# An antibody Fv against ribosomal protein bS6

## The starting interface

The starting design is an antibody Fv that rests mainly on the β-strands of its target, small ribosomal subunit protein bS6 from the Terrabacteria group. All structures are computed, and every change in binding is a prediction, not a measurement.

Target sequence: MTKYEILYIIRPNIEEEAKKALVERFDSILTDNGAANLESKDWETRKLAYEIQDFREGIYHIVTLEAATDSEALSEFDRLAKINGDILRHMITKVEA

Starting design: VH: QVQLVQSGAEVKKPGSSVKVSCKASGGAISKLAISWVRQAPGQGLEWMGWIFRYIALLNYAQKFQGRVIITADESSNTAYMELNSLKSEDTAVYYCAKALTEREGGVPLYDPGVLGIWGQGTMVTVSS VL: DIVLTQTPLSLPVSLGDQASISCRSSQSLVDSNGYSFLHWYLQKPGQSPKLLIYKVSNRASGVPDRFSGSGSGTDFTLKISRVEAEDLGVYFCSQGSIFIDPTFGAGTKLELK

Backbone model:
């Protein structure tokens, strides 16, 4: 099992219930595809150094997880985050076990 | 492969400013995390700040807050570091460096604290 | 504000020797935040630094297997099993992440006796 960290930016004008549902959905995408020991929390809302999709602020959300290197957790997250209209950007970091 | 080519050496007077360029090839600057690191003669390496446009992050080392401006221009595929109010102790070689990226199963992985590719360096001399 | 202390600052060797360089951090790099971010760079004379080892023990692309890194917590080591002429230069340890500004050790100069 390898430890990973995912940072993703949520559009700032999302309704609170929609944000909660988005986070829960993407947490489930990870766990349904092999992630374990998942910790998921907002890091901060901040001014963007540069505009993304006409937004000047974003909600930064951080997830830490463990997964086998051959699991589909990261690839499914990456695929679905790319097409979700409420996720502006995401970045995945490998944290050594 | 990503390559970083920096602007040429500069000689500056105290109180002036310098702007060093770092042109990327083999990758879009907006998707690269670019750090600036300097090395004074006979001294070690000192991180100045980084820019990662993809996730809209820009951080400066506390020591350089208020004197350094780091930017990236997508149209020229170039990052810039500007250092203001130059002093003789700012005499150094200035490097740009890109964070390491890897791929796992087609998924890009970023390691912002790991400086994988370095530019050739730009000597800035501050003297009267 | 993580301080990295390298020892020795100068390491005279003969070609073919084994060499060992130590890096000690002022804080644990694998604590409640779950990260280890210790890296090693080599700066040969007249050149830019180049990544040698990242995240304690991973060799960068093209780095020969005579280089190995180890350690945990606050104590880290770079080893060269048989020093070659191309290995001469200054070795820097470094730490950093998206959350923690990078810092560098003062360097260890590997040089001929």

Residues are numbered sequentially along each chain, not by an antibody convention. CDR-H2 reaches from the target loop around Y50 to the strand carrying R89 and M91. CDR-H3 follows that strand to K94, pairing backbones with target I92, while the light chain meets target E5, W43 and V95. Each variant is built on and compared with the baseline, the best design so far.

## CDR-H2 and the neighbouring strand

The variant combining heavy-chain F52->Y, L109->D and Y110->F with light-chain N58->Y is far inferior by the score. It has no reliably predicted binding mode. Originally, heavy-chain F52 and Y110 lie against target M91, and L109 against target I92 and K94. Placing aspartate beside nonpolar I92 may be costly, but the mutations cannot be separated.

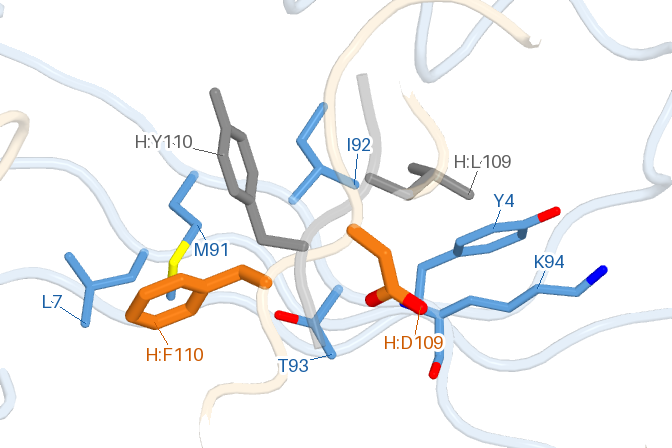
Heavy-chain Y110->F and L109->D are laid onto the earlier pose near target M91, I92 and K94, with old side chains gray, new ones orange and target residues blue. Each close-up shows one of several predicted models, with close polar atoms joined by dashes; the text counts only contacts that most of the models share.

Heavy-chain I51->T is superior by the score and becomes the baseline. Isoleucine only rests against target Y50, whereas the similarly branched threonine hydrogen-bonds to it, which probably explains the gain. Light-chain F37 also comes into contact with target V95.

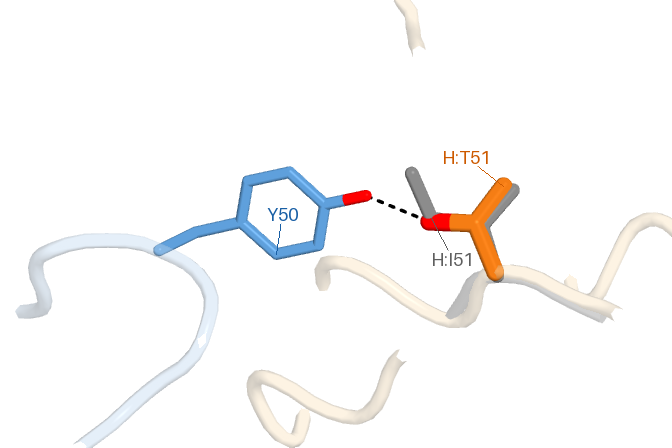
Heavy-chain I51->T is shown beside target Y50.

With heavy-chain L57->F, the score is essentially unchanged, so leucine stays. The ring keeps the contact with target Y60 and also reaches W43, so touching more surface need not help.

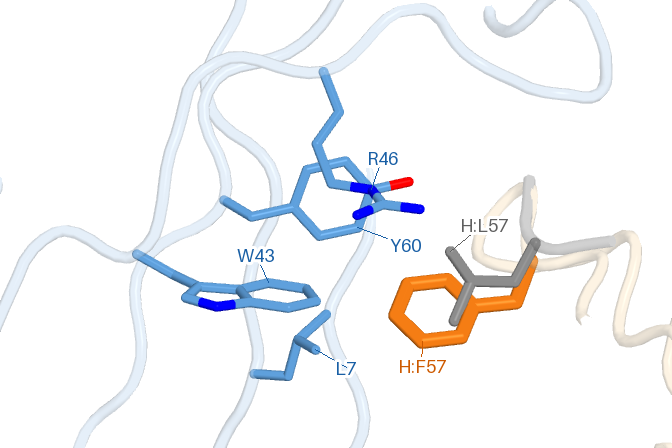
Heavy-chain L57->F is shown with target W43, R46 and Y60.

## The light-chain edge and the Y50 loop

Heavy-chain Y110->D with light-chain Y35->R and F99->D gives an inferior variant, in a different pose. Position 110 loses target M91 and its backbone pairing with I92, and light-chain R35 finds no lasting partner. Light-chain D99 hydrogen-bonds to target W43 where phenylalanine lay against W43 and I62. Charges seem poor substitutes for this set of rings.

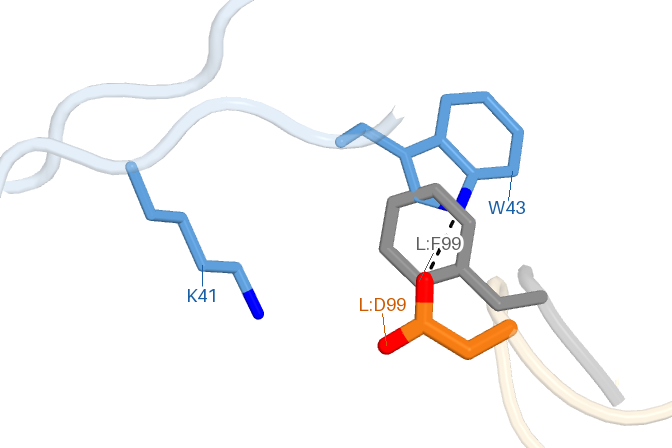
Light-chain F99->D is shown near target K41 and W43, with the old binder laid onto the new pose.

Heavy-chain T51->L and R53->L, together with light-chain F37->V and K55->Y, are inferior by the score. The pose shifts, and although heavy-chain L53 still meets target Y50, leucine at 51 cannot supply threonine's hydrogen bond. The two light-chain positions also release target V95 and the K94 backbone, so both ends of the interface may contribute.

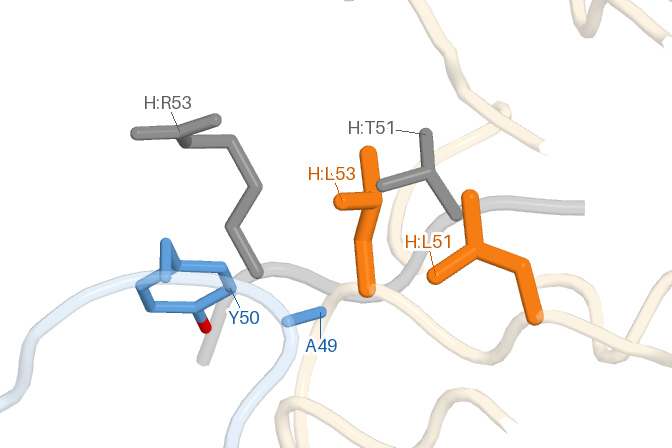
Heavy-chain R53->L and T51->L are shown by target A49 and Y50.

The heavy-chain combination T51->I, R53->Q and L109->Y is inferior to the baseline. Glutamine lies on target Y50 as arginine did, and tyrosine extends from target I92 to Y4 and K94. However, position 51 gives up its hydrogen bond to target Y50, and heavy-chain E104 loses one to target Y4, either of which may outweigh the added packing.

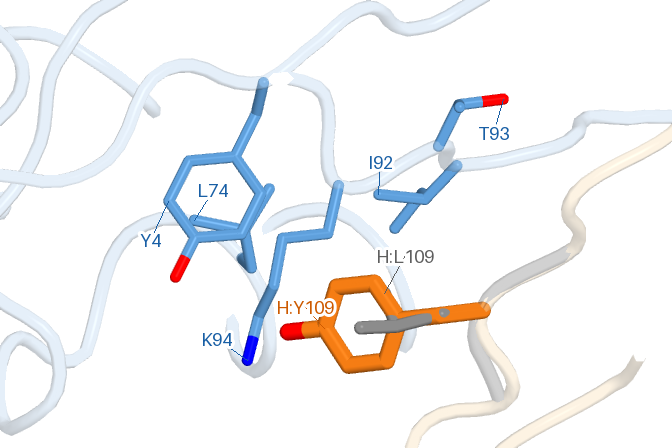
Heavy-chain L109->Y is shown among target Y4, I92 and K94.

Light-chain F37->Y, K55->Q and F99->N yield a far inferior score. The Fv adopts another pose, in which light-chain N99 hydrogen-bonds to target W43 but the former contacts of positions 37 and 55 with target V95 and K94 are gone. These light-chain positions may jointly help set the orientation.

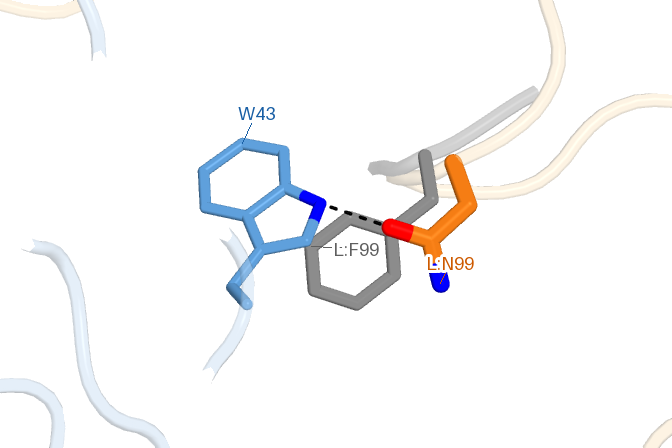
Light-chain F99->N is shown by target W43, with the old binder laid onto the new pose.

Light-chain F37->I alone leaves the score about level and is not kept. Isoleucine covers target V95 as phenylalanine does, suggesting that this nonpolar contact needs no ring.

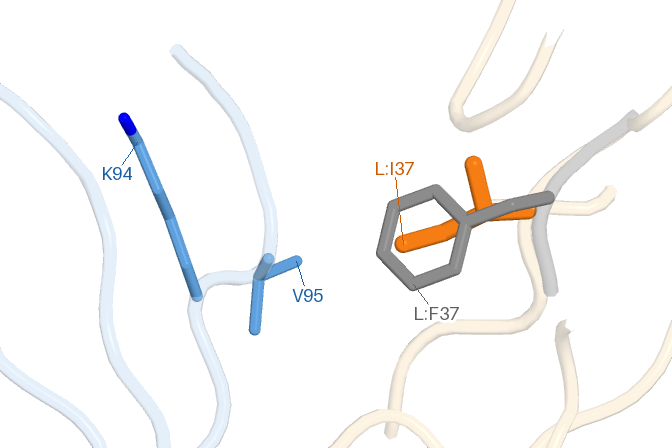
Light-chain F37->I is shown beside target K94 and V95.

Combining heavy-chain R53->Q and L109->Y with light-chain F37->I and F99->H produces a superior variant, and all four mutations enter the baseline. Histidine trades target I62 for a hydrogen bond to E5 while staying against W43, and light-chain Y35 also bonds to target E5. Heavy-chain Y109 adds target Y4 to its I92 contact, while the other two positions keep their partners. A polar ring plausibly suits a site with both a carboxylate and a tryptophan, though the credit is shared.

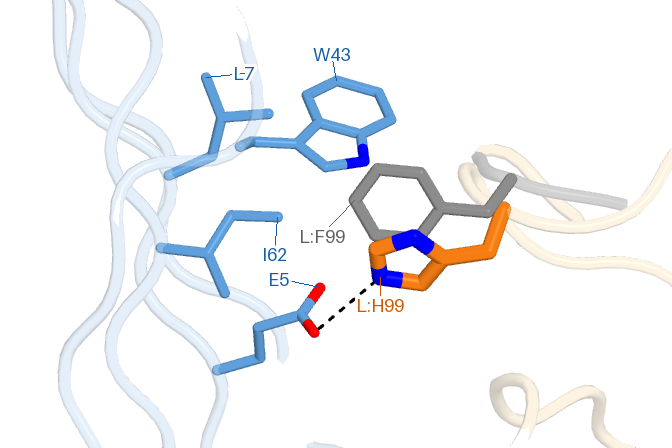
Light-chain F99->H is shown with target E5, W43 and I62.

By the score, light-chain H99->Q is inferior. Glutamine retains the hydrogen bond to target E5 and touches W43 and I62, but no longer packs against E5. The bond alone therefore seems insufficient, and histidine's flat ring may fit better.

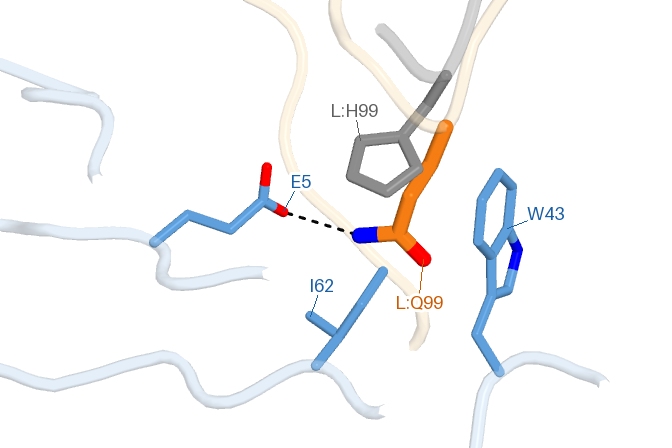
Light-chain H99->Q is shown with target E5, W43 and I62.

## The surface around target M91 and I92

Heavy-chain I55->M and Y109->F with light-chain V30->Q and I37->Y make an inferior variant. Methionine spreads from target M91 to L7, I9, R89 and H90, and phenylalanine adds target L74 and K94. Meanwhile light-chain Y37 only grazes target V95, heavy-chain Y54 loses its bond to the target H90 backbone, and light-chain position 30 remains unengaged. Those losses may offset the broader packing.

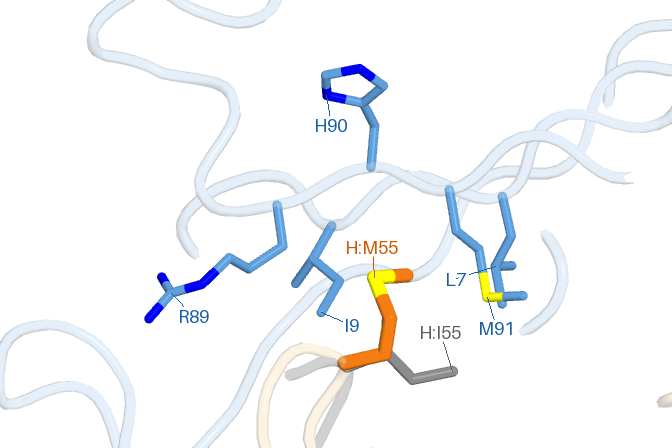
Heavy-chain I55->M is shown among target L7, I9, R89 and M91.

The single mutation heavy-chain F52->W is far inferior by the score. Both rings lie against target M91, so the contacts do not explain the drop. The larger indole may crowd its surroundings.

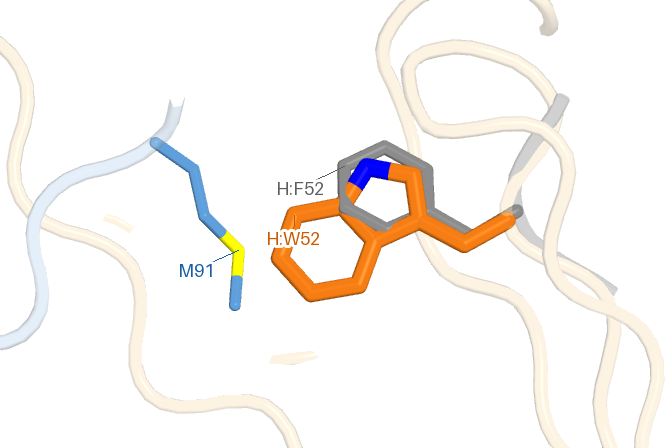
Heavy-chain F52->W is shown against target M91.

A far inferior score follows heavy-chain Y54->L, L57->H and P108->G. Histidine adds a hydrogen bond to target R46, but leucine loses tyrosine's packing on target R89 and its bond to the H90 backbone. Glycine may loosen CDR-H3, which loses contacts with target D78 and M91. The bond from heavy-chain T51 to target Y50 also disappears.

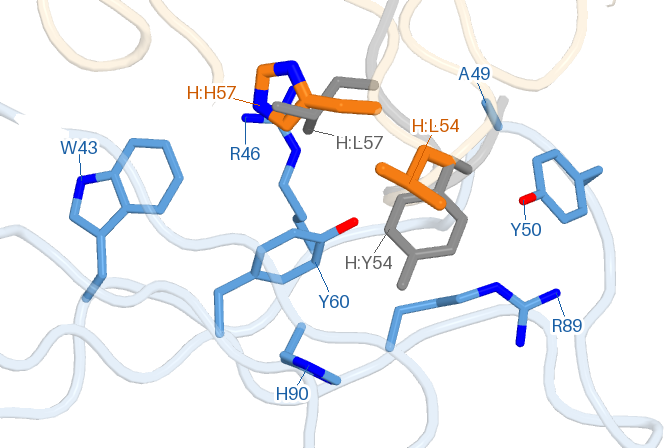
Heavy-chain L57->H and Y54->L are shown with target R46, Y60, R89 and H90.

Heavy-chain T51->I and Y109->F, joined by light-chain D101->P, are inferior to the baseline. Phenylalanine keeps target Y4 and I92 and adds L74 and K94, while light-chain position 101 has no stable target contact either way. Losing threonine's bond to target Y50 is a likely cost, since that exchange has been examined alone in the opposite direction.

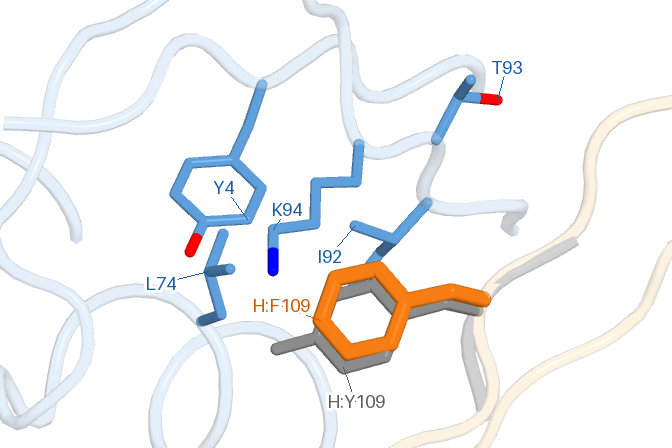
Heavy-chain Y109->F is shown among target Y4, L74, I92 and K94.

The variant with heavy-chain Q53->E and I55->M and light-chain P102->I is superior by the score and replaces the baseline. Flexible methionine again reaches beyond target M91 to L7, I9, R89 and H90, now with heavy-chain Y54 keeping its bond to target H90. Glutamate rests on target Y50 as glutamine did, and light-chain position 102 stays off the target. Wider nonpolar packing is a plausible cause, but no variant isolates it.

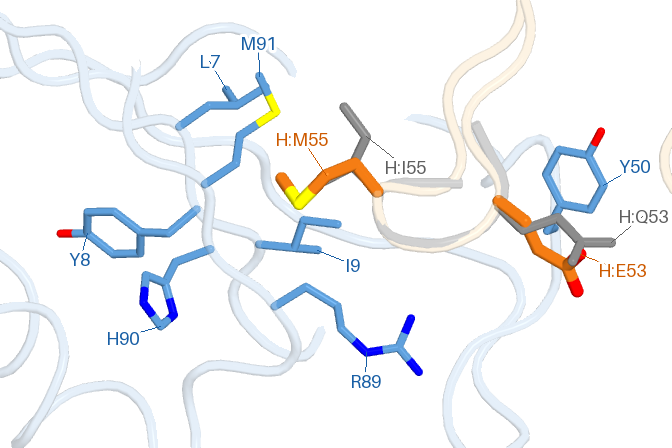
Heavy-chain I55->M and Q53->E are shown with target L7, I9, Y50 and M91.

## Heavy-chain position 109 and the surrounding contacts

Heavy-chain Y109->L with light-chain Y35->F and K55->I proves inferior by the score. The pose shifts, moving position 109 from target Y4, I92 and K94 to E5, T93 and V95. The light-chain mutations remove the hydroxyl that bonds to target E5 and the amine that can bond to the K94 backbone, both of which may help hold the Fv in place.

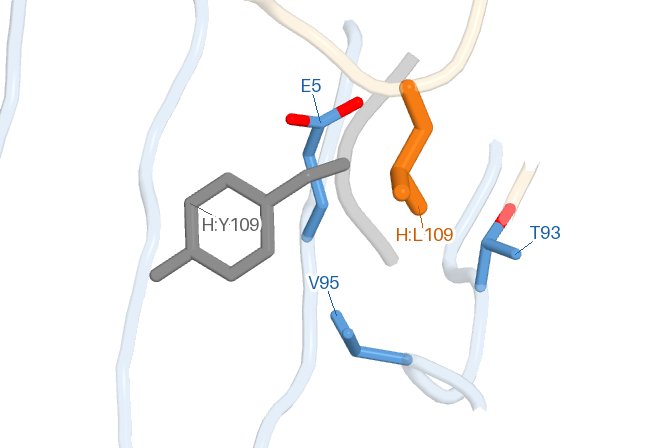
Heavy-chain Y109->L is shown near target E5, T93 and V95, with the old binder laid onto the new pose.

For heavy-chain F52->G, L57->F and Y109->F, the score is far inferior. Glycine all but abandons target M91, and in a shifted pose heavy-chain F57 takes over the patch that M55 covered. Heavy-chain F109 keeps tyrosine's partners and adds target L74. Since L57->F alone was neutral on an earlier baseline, the missing ring at 52 is a likely contributor.

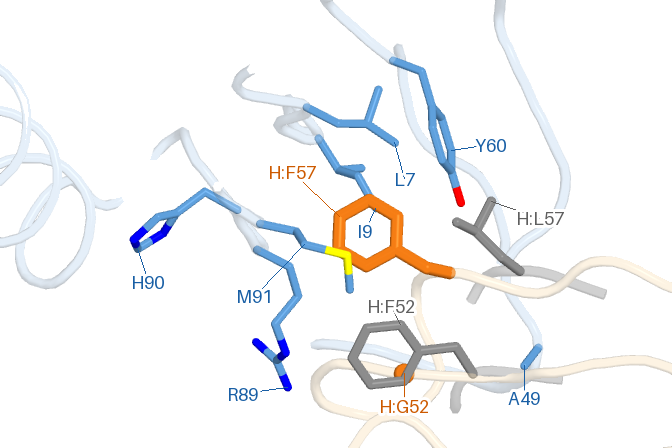
Heavy-chain L57->F and F52->G are shown with target L7, I9, Y60 and M91.

Heavy-chain L57->I, G106->E and Y109->A together are far inferior by the score. Isoleucine loses target Y60, glutamate finds no lasting partner, and alanine is too short to cover target Y4, I92 and K94. Heavy-chain E104 gains contacts with target Y4 and L74, apparently too little to compensate.

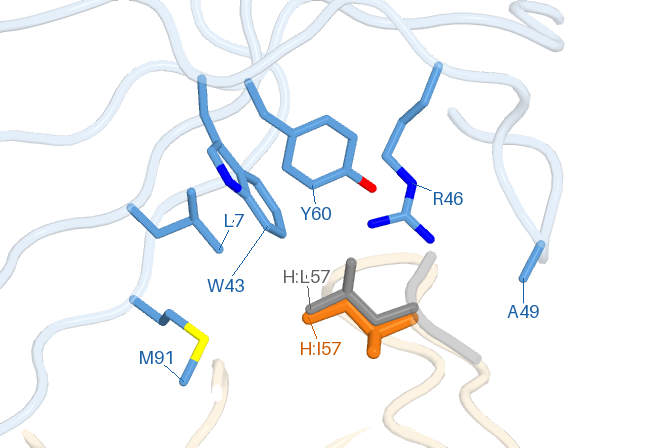
Heavy-chain L57->I is shown near target L7, A49 and Y60.

## What the bS6 surface asks of a binder

The best design carries heavy-chain I51->T, R53->E, I55->M and L109->Y, and light-chain F37->I, F99->H and P102->I. It is far superior to the start by the score, and its interface is predicted with confidence.

Final design: VH: QVQLVQSGAEVKKPGSSVKVSCKASGGAISKLAISWVRQAPGQGLEWMGWTFEYMALLNYAQKFQGRVIITADESSNTAYMELNSLKSEDTAVYYCAKALTEREGGVPYYDPGVLGIWGQGTMVTVSS VL: DIVLTQTPLSLPVSLGDQASISCRSSQSLVDSNGYSILHWYLQKPGQSPKLLIYKVSNRASGVPDRFSGSGSGTDFTLKISRVEAEDLGVYFCSQGSIHIDITFGAGTKLELK

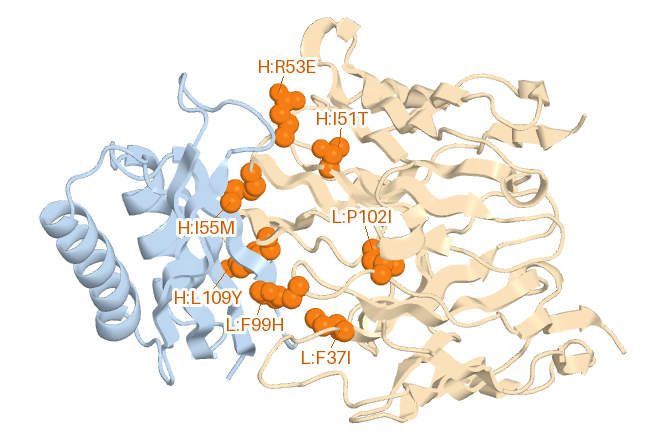
The final complex shows the target in pale blue, the binder in pale orange and side chains that differ from the start as orange spheres.

The predictions favor nonpolar cover over target M91 and I92: heavy-chain F52, a flexible M55, Y110 with its backbone pairing, and a large side chain such as tyrosine at 109. Around this centre they favor hydrogen bonds from heavy-chain T51 to target Y50, heavy-chain Y54 to the target H90 backbone, light-chain Y35 and H99 to target E5, and light-chain K55 to the target K94 backbone. Leucine or phenylalanine serves at heavy-chain 57 against target Y60, and isoleucine or phenylalanine at light-chain 37 against target V95.

Single mutations argue against tryptophan at heavy-chain 52, isoleucine at heavy-chain 51 and glutamine at light-chain 99. Combined mutations suggest, less firmly, avoiding small or charged residues at the centre and keeping the light chain's hydrogen-bonding groups. Extra contacts alone do not ensure stronger predicted binding.